# Reshaping a minibinder against a SET domain-containing protein

The surface this binder covers on its target, a SET domain-containing protein, combines a helix rich in leucine and alanine, strands bearing aromatic side chains, and loops carrying acidic residues.

Target sequence: MILPRYRIAASGIGGAGKGLFLEEDVDAGRIVTAPDAIDRTWSLAEMLGSPELKSQLHASARWFEDRYTLSPDWPDECYINHSFDPTGLWHLGFVFALRDLPAGTEITVDYRHLLPPGQEEDFIDAATGGKIVGLPWAESLASSTRALASLLASTHAH

Starting binder, 65 residues: MTVILTIYIYFGKYIIKLVLLKDDDDDDDVVTKIRLFFYRKDDDGGLVLFEEREYNVTIPIADLQ

In silico complex, binder last:
């Protein structure tokens, strides 16, 4: 579920095709996207072992460990592109605005949190040329939780 | 174990609780565990815990400010 107004348009990232763009300002720490049905998850093995689930693998997202969620339809969240300097923090299936994001900003996330551990994307990070490889579960959780804690601390009055 | 920080995420029928813990026997200023608790609201307004996990981590406490 995408909470702010948005549009799908040509990505500002070379070779990425389409991207997801904000149509309104979003304050730092606000939720941009939220997962659905997180009380209903599967392992990769469970999905591959079911013809019904297997046909939906393209709409799967890693939640944590080997648990995956499925969208019921082809969601516009699938247009969110990768960056190692992302505008959104992926955490446990959510995307949080990493800073104040004006309307027109392209939403990006670090795909290392989304990929199965050790799995490499068939494309590189556009800005750095670095390989994009899925993180181990504990490292993904630790780094994204640290980033979320820091983000929430900076958005509260002292 | 000492609780350093608790984070709640509220969305729709879901509540996600993260508990960041320091080992009392460890002299280092680091979080060493994260406990995850996932709740959904039931039809009666109660909370149902449907997922719980614990991970060993290393997060400097200074990075949480």

The binder presents four strands and a C-terminal loop to this surface. Each round makes replacements in the parent, the best design so far, and is compared with it. All structures and binding outcomes here come from computation, not from experiments.

## Round 1: L5N/Y14K

Binder Leu5 grazes target Ala149, while Tyr14 rests against target Ile38 and Asp39 and hydrogen-bonds to the latter. Predicted affinity decreases sharply.

Asn5 still grazes Ala149. Lys14 keeps Ile38 and forms a salt bridge with Asp39, but binder Arg40 loses its own. The new bridge may merely displace the old, though either replacement could be responsible.

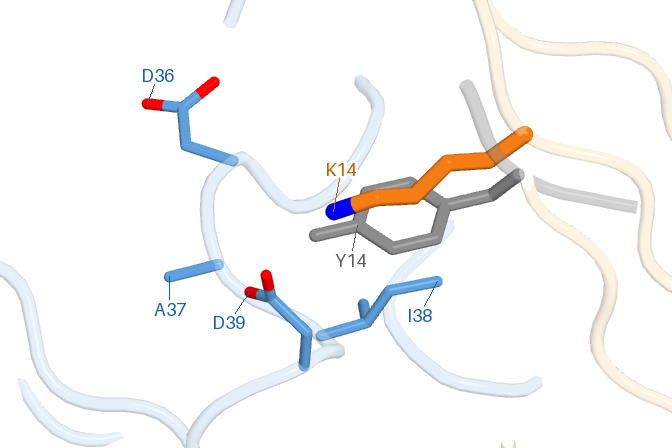
Y14K beside target Asp36, Ala37, Ile38 and Asp39, with the old side chain gray, the new one orange and target residues blue. Only one of the repeated predictions is pictured each time, with dashes for its possible hydrogen bonds; a bond that most other predictions lack is treated as absent in the text.

## Round 2: R53H/L64H

In the parent, Arg53 forms a salt bridge with target Glu65, and Leu64 touches target Ala149. The modelled interface deteriorates severely.

The variant cannot be placed reliably, so its contacts are unknown. Histidine, shorter than arginine and mostly neutral, more polar than leucine, may suit neither role.

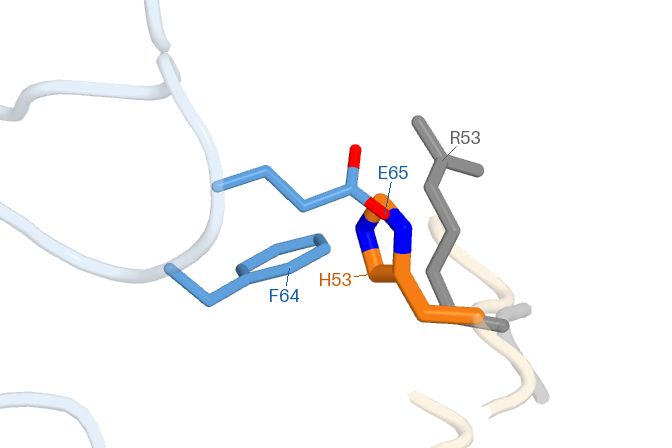
R53H near target Phe64 and Glu65, with the variant overlaid on the parent's pose.

## Round 3: I7F/F50L

Binder Ile7 lightly brushes target Thr145, Leu148, Ala149 and Leu152, and Phe50 lies against target Ile38 and Asp39. This pair is predicted to impair binding greatly.

Again no trustworthy pose emerges. A ring at position 7 might crowd the target helix, or leucine at 50 might fall short of the target loop.

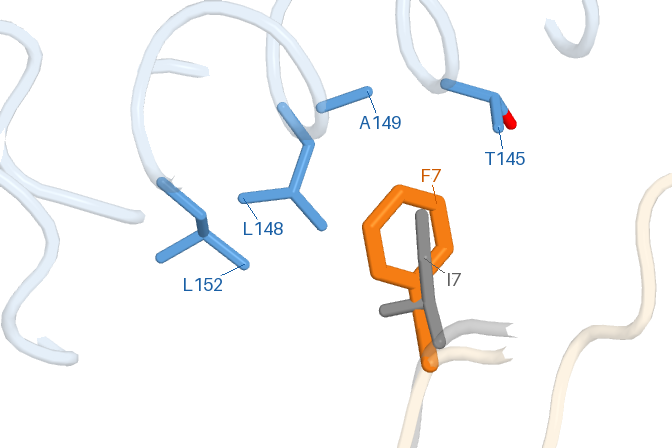
I7F facing target Thr145, Leu148, Ala149 and Leu152.

## Round 4: I15L/R40K

Binder Ile15 has no consistent target contact, whereas Arg40 makes a salt bridge with target Asp39. Predicted affinity increases, and both replacements are carried forward.

Leu15 stays off the interface and Lys40 preserves the bridge. Target Phe64 now meets binder Phe38 instead of Tyr55. These small shifts do not clearly explain the gain.

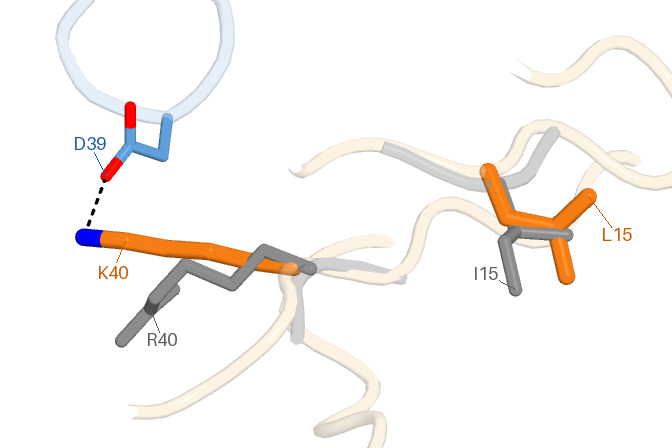
R40K and I15L, shown with target Asp39.

## Round 5: L18T/D26N

Binder Leu18 sits against target His91 and Leu92, while Asp26 lies in a loop without lasting target contact. The variant outperforms its parent in silico and takes its place.

Thr18 only skims target Leu92 and Thr145, Asn26 stays clear, and binder Gln65 gains a backbone hydrogen bond to target Ser150. A smaller residue at 18 may let the sheet settle, or removing a charge from the aspartate-rich loop may help.

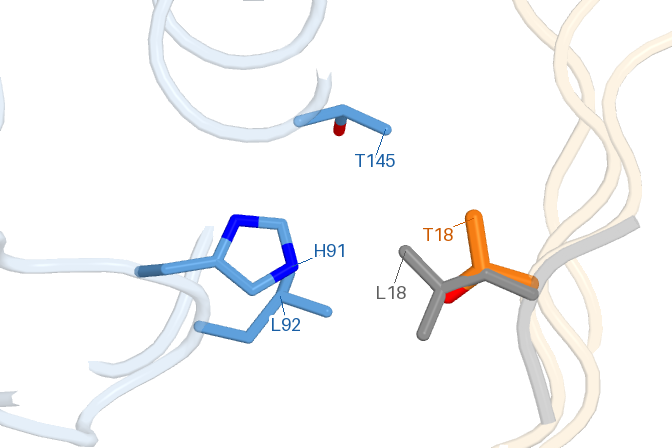
L18T near target His91, Leu92 and Thr145.

## Round 6: I16R/L64I

Binder Ile16 contacts target Phe94, and Leu64 spans target Arg146 and Ala149. The modelled interaction gets much weaker.

Arg16 hydrogen-bonds to target His91 and the backbone of His91 and Leu92, and touches Leu92 and Phe94. Ile64 keeps only Ala149, and binder Tyr14 loses target Ile38 and Asp39. The new bonds may not repay the cost of burying a charge, although position 64 could also contribute.

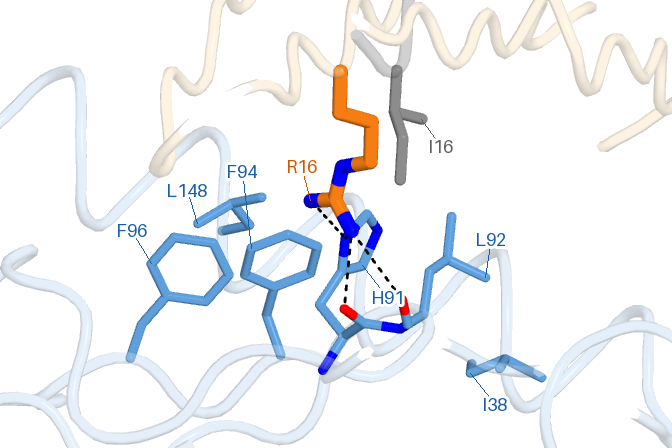
I16R among target Ile38, His91, Leu92, Phe94, Phe96 and Leu148.

## Round 7: F50L/L64W

These replacements alter binder Phe50, which touches target Ile38 and Asp39, and Leu64, which touches target Arg146 and Ala149. Predicted affinity decreases steeply.

Leu50 no longer reaches the target consistently, and binder Tyr14 and Lys40 also lose packing against that loop. Trp64 trades Arg146 for target Ser150. Loosening at either end of the interface could account for the result.

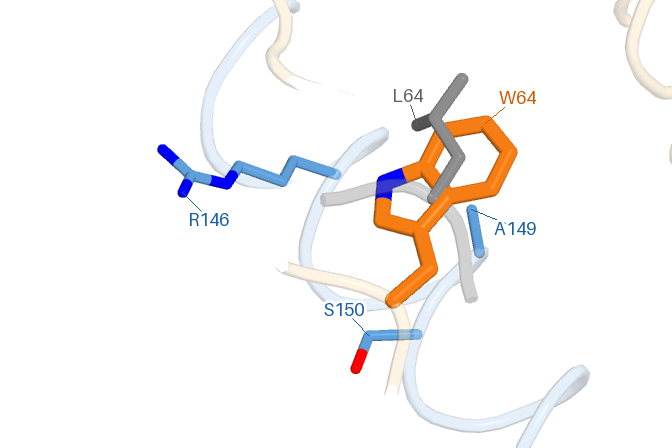
L64W beside target Arg146, Ala149 and Ser150.

## Round 8: I7A/L64S

Binder Ile7 and Leu64 both now lean on target Ala149, with Leu64 also meeting Arg146. The variant underperforms badly in silico.

Ala7 makes only glancing contact and Ser64 disengages. Binder Leu5 and Ile9 pick up helix contacts, but Ile34, Tyr55 and Val57 lose some. Shrinking both side chains probably leaves the target helix poorly covered.

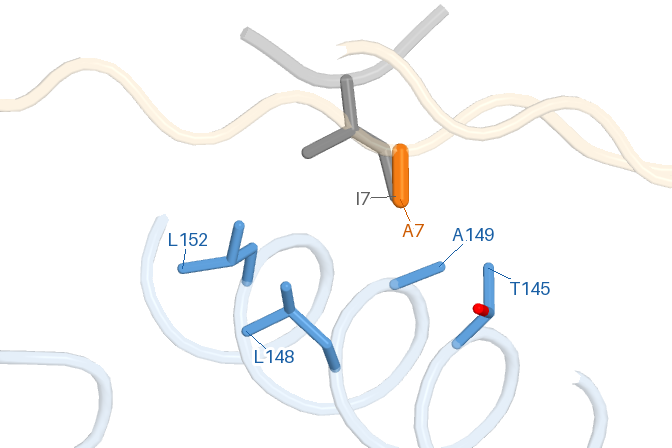
I7A opposite target Thr145, Leu148, Ala149 and Leu152.

## Round 9: Y14R

Binder Tyr14 lies against target Ile38 and Asp39, hydrogen-bonding to the aspartate. The replacement is predicted to improve binding, so this variant becomes the parent.

Arg14 touches only Ile38, and binder Lys40 loses its bridge to Asp39. Elsewhere, binder Tyr55 gains a hydrogen bond to target Trp137, Leu5 reaches Ala149, and Ile16 shifts from Phe94 to Leu92. The benefit may come from this wider resettling, since no new charge pair appears.

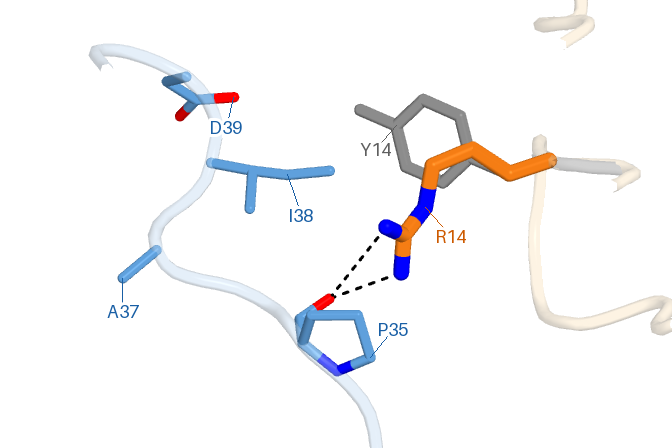
Y14R beside target Pro35, Ala37, Ile38 and Asp39.

## Round 10: I59E

In the binder's C-terminal loop, Ile59 nestles against target Ala142 and Arg146. The modelled interface deteriorates markedly.

Glu59 keeps Ala142 but loses Arg146, forming no salt bridge despite the opposite charge. The position seems to need a hydrophobic side chain, perhaps to cover the nonpolar stem of that arginine.

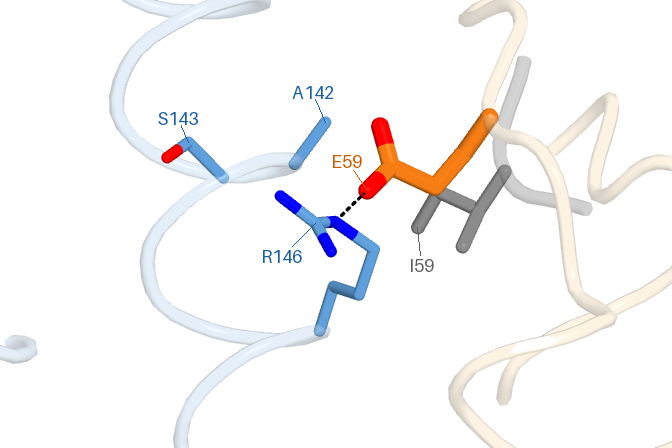
I59E near target Ala142, Ser143 and Arg146.

## Round 11: I16L/V57F

Binder Ile16 touches target Leu92, and Val57 touches target Ala142. Together, the replacements are predicted to impair binding substantially.

Both new residues keep those partners, but binder Phe11 leaves target Met1, Leu3 and Ala34 for Pro35. The bulkier Phe57 or the differently branched Leu16 may shift the sheet enough to unseat that ring.

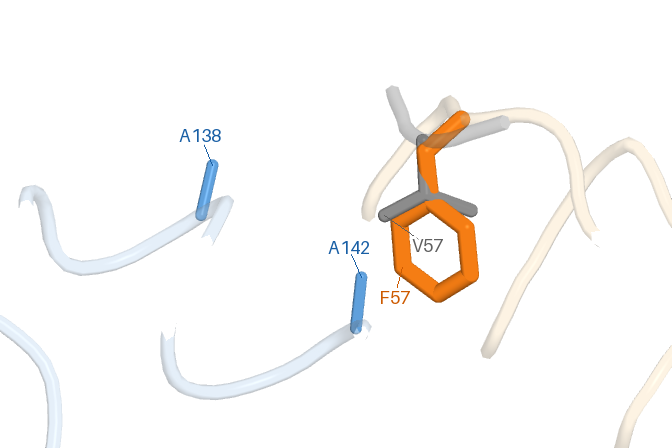
V57F next to target Ala138 and Ala142.

## Round 12: I9L/L64S

Binder Ile9 meets the rings of target Phe94 and Phe96, while Leu64 covers target Arg146 and Ala149. Predicted affinity decreases by a wide margin.

Leu9 retains both rings. Ser64 again disengages, and neighboring binder Asp63 loses its salt bridge to Arg146. A loosened tail is a plausible cause, but I9L cannot be excluded.

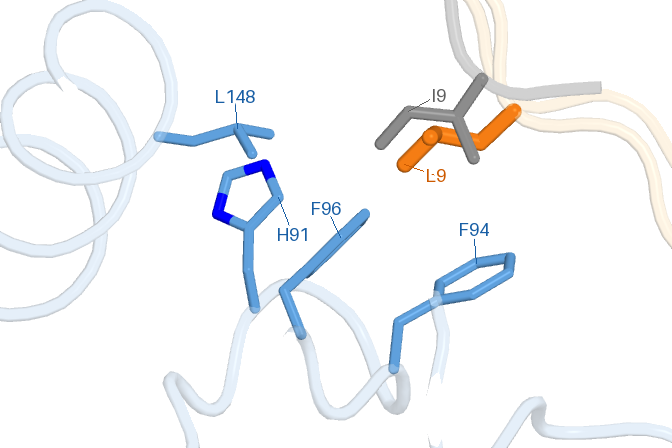
I9L among target His91, Phe94, Phe96 and Leu148.

## Round 13: R53Y

Binder Arg53 lies along target Phe64 and pairs with target Glu65. The modelled interaction gets weaker.

Tyr53 keeps Phe64 but cannot form the salt bridge, and binder Glu51 slips off Phe64. Because this replacement stands alone, it suggests that the positive charge matters here.

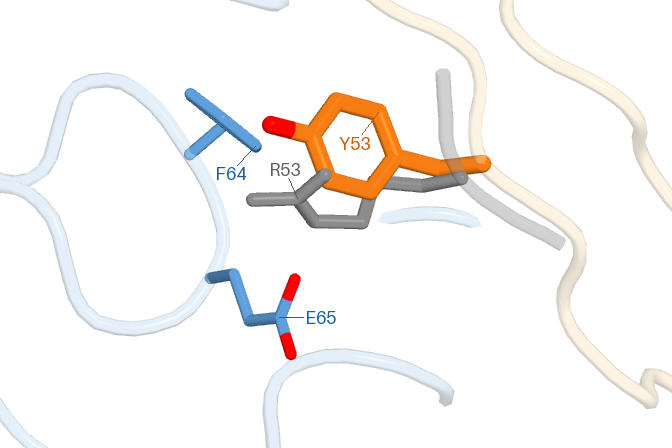
R53Y beside target Phe64 and Glu65.

## Round 14: R14Y/L36I

Binder Arg14 contacts target Ile38, and Leu36 sits against target Leu92 and Leu141. This variant underperforms in silico.

Tyr14 hydrogen-bonds to Asp39 and the Ile38 backbone, and binder Lys40 regains its bridge. Ile36 keeps both leucines, but binder Ile34 loses Leu141. Undoing round 9, altered branching at 36, or both may outweigh the restored polar contacts.

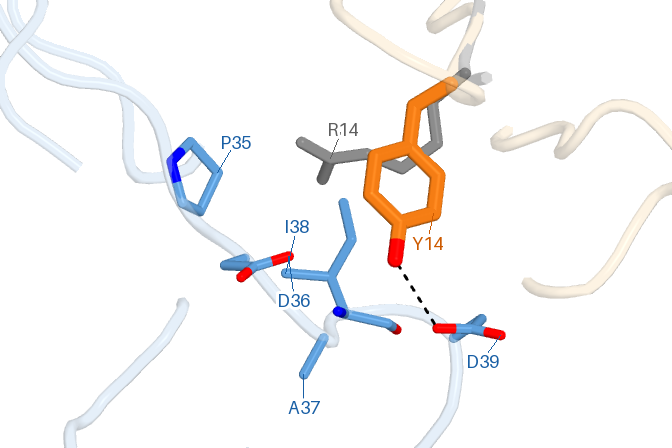
R14Y along target Pro35, Asp36, Ala37, Ile38 and Asp39.

## Round 15: L36V

Binder Leu36, which links target Leu92 and Leu141, is now replaced alone. Predicted affinity decreases.

Val36 hardly reaches either leucine, and binder Arg14 loses target Ile38. Being a carbon shorter, valine probably leaves a gap in this hydrophobic cluster.

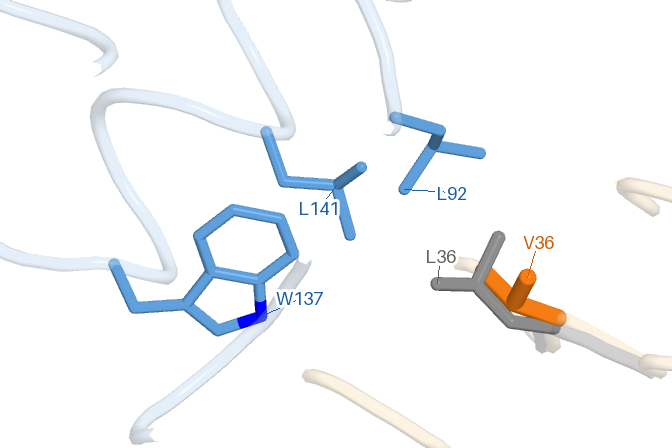
L36V facing target Leu92, Trp137 and Leu141.

## Round 16: R14V/F38K

In the parent, Arg14 touches target Ile38, and Phe38 rests against target Trp63 and Phe64. The modelled interaction becomes far weaker.

Val14 loses steady contact and Lys38 merely brushes the two rings. Binder Tyr55 also loses its hydrogen bond to target Trp137. A charged, flexible chain is probably a poor substitute in this aromatic patch, though Val14 may share the cost.

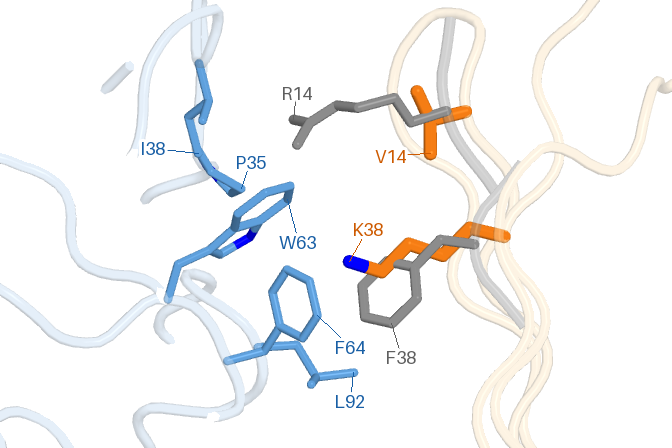
F38K and R14V with target Pro35, Ile38, Trp63, Phe64 and Leu92.

## Round 17: L36Y/Y55F

Binder Leu36 contacts target Leu92 and Leu141. Tyr55 also touches Leu141 and hydrogen-bonds to target Glu65 and Trp137. The pair is predicted to impair binding severely.

Tyr36 takes over those hydrogen bonds and reaches target Phe64, but abandons Leu92. Phe55, lacking the hydroxyl, retains only packing against Trp137. Supplying the same bonds from another position apparently does not make up for the disturbed packing.

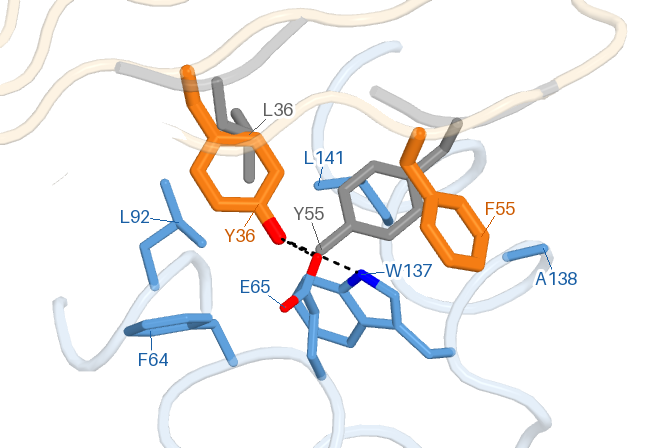
Y55F and L36Y with target Phe64, Glu65, Leu92, Trp137, Ala138 and Leu141.

## Round 18: F11A/Q65I

Binder Phe11 sits among target Met1, Leu3, Ala34 and Phe94, and Gln65 makes a backbone hydrogen bond to target Ser150. Predicted affinity decreases dramatically.

Ala11 touches only target Ile31, while Ile65 loses the bond and skims Ser150 and Ala153. Emptying the ring's hydrophobic pocket is a likely cause, although the two effects are not separated.

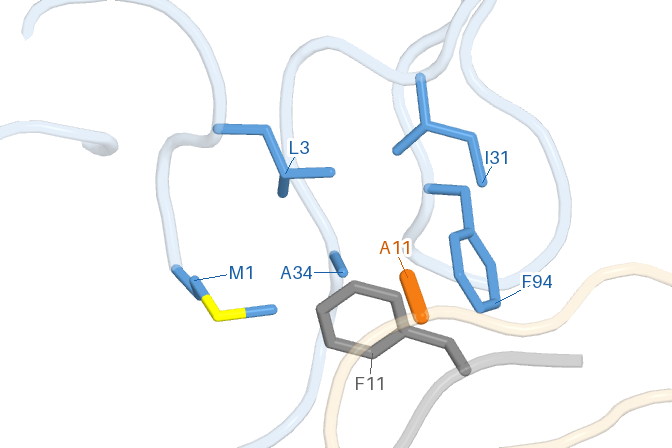
F11A among target Met1, Leu3, Ile31, Ala34 and Phe94.

## Round 19: R14Y/E51M

Binder Arg14 touches target Ile38, and Glu51 touches target Phe64. Predicted affinity is essentially unchanged, and the parent is retained.

Tyr14 contacts target Ala37, Ile38 and Asp39, regaining its hydrogen bond, and Met51 reaches both Trp63 and Phe64. Binder Phe11, however, leaves target Met1 and Leu3 for Pro35 and Ile38. The gains and losses may cancel.

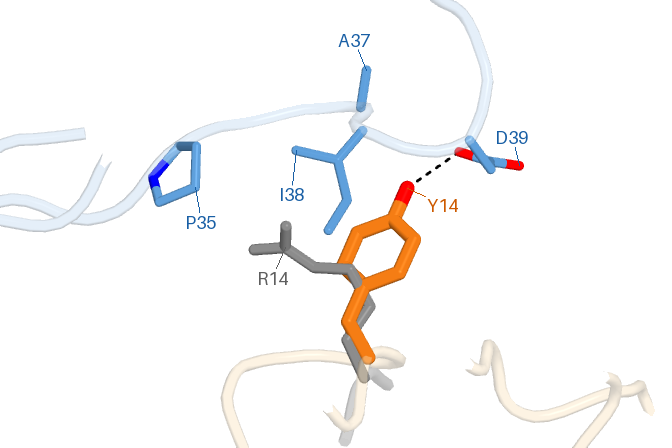
R14Y near target Pro35, Ala37, Ile38 and Asp39.

## The final design and what the target wants

The best design is the one from round 9, carrying Y14R/I15L/L18T/D26N/R40K. It greatly outperforms the starting binder in silico, and its interface is modelled with confidence.

Final sequence: MTVILTIYIYFGKRLIKTVLLKDDDNDDDVVTKIRLFFYKKDDDGGLVLFEEREYNVTIPIADLQ

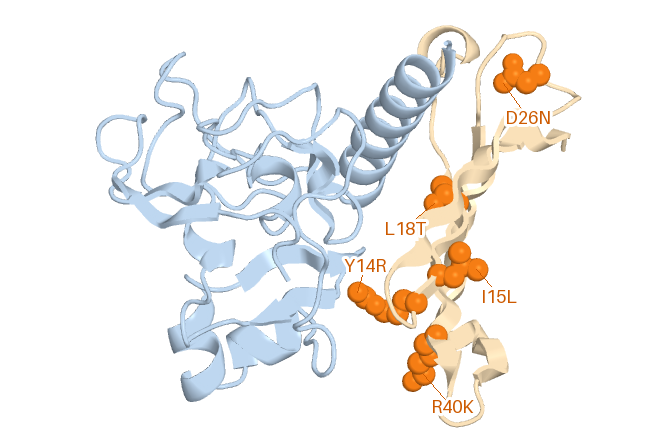
The final complex, with the target pale blue, the binder pale orange and side chains that differ from the start as orange spheres.

The predictions favor a closely fitted hydrophobic face. Binder Ile9 and Phe11 cover target Phe94, Phe96 and the pocket by Met1 and Leu3. Binder Ile16 and Leu36 meet target Leu92, with Leu36 also reaching Leu141, and aromatic Phe38 meets target Trp63 and Phe64. Along the target helix, aliphatic side chains at binder positions 5, 7, 20, 34, 57, 59 and 64 follow the stretch from Leu141 to Ala149.

The favored polar contacts are binder Arg53 with target Glu65, the Tyr55 hydroxyl with target Glu65 and Trp137, and binder Asp63 with target Arg146. Arginine is favored at binder position 14, although tyrosine does about as well alongside Met51. Contact with target Asp39 appears dispensable, as does a large side chain at binder position 18.

Single replacements give the clearest predicted warnings: avoid shortening Leu36 to valine, making position 59 acidic, or trading Arg53 for tyrosine. Paired replacements argue more tentatively against charges at 16 or 38, alanine at 7 or 11, extra bulk at 7, 36 or 57, and replacing Phe50 or Leu64. Throughout, the predictions favor preserving the fit of the whole face over adding a hydrogen bond or salt bridge at its expense.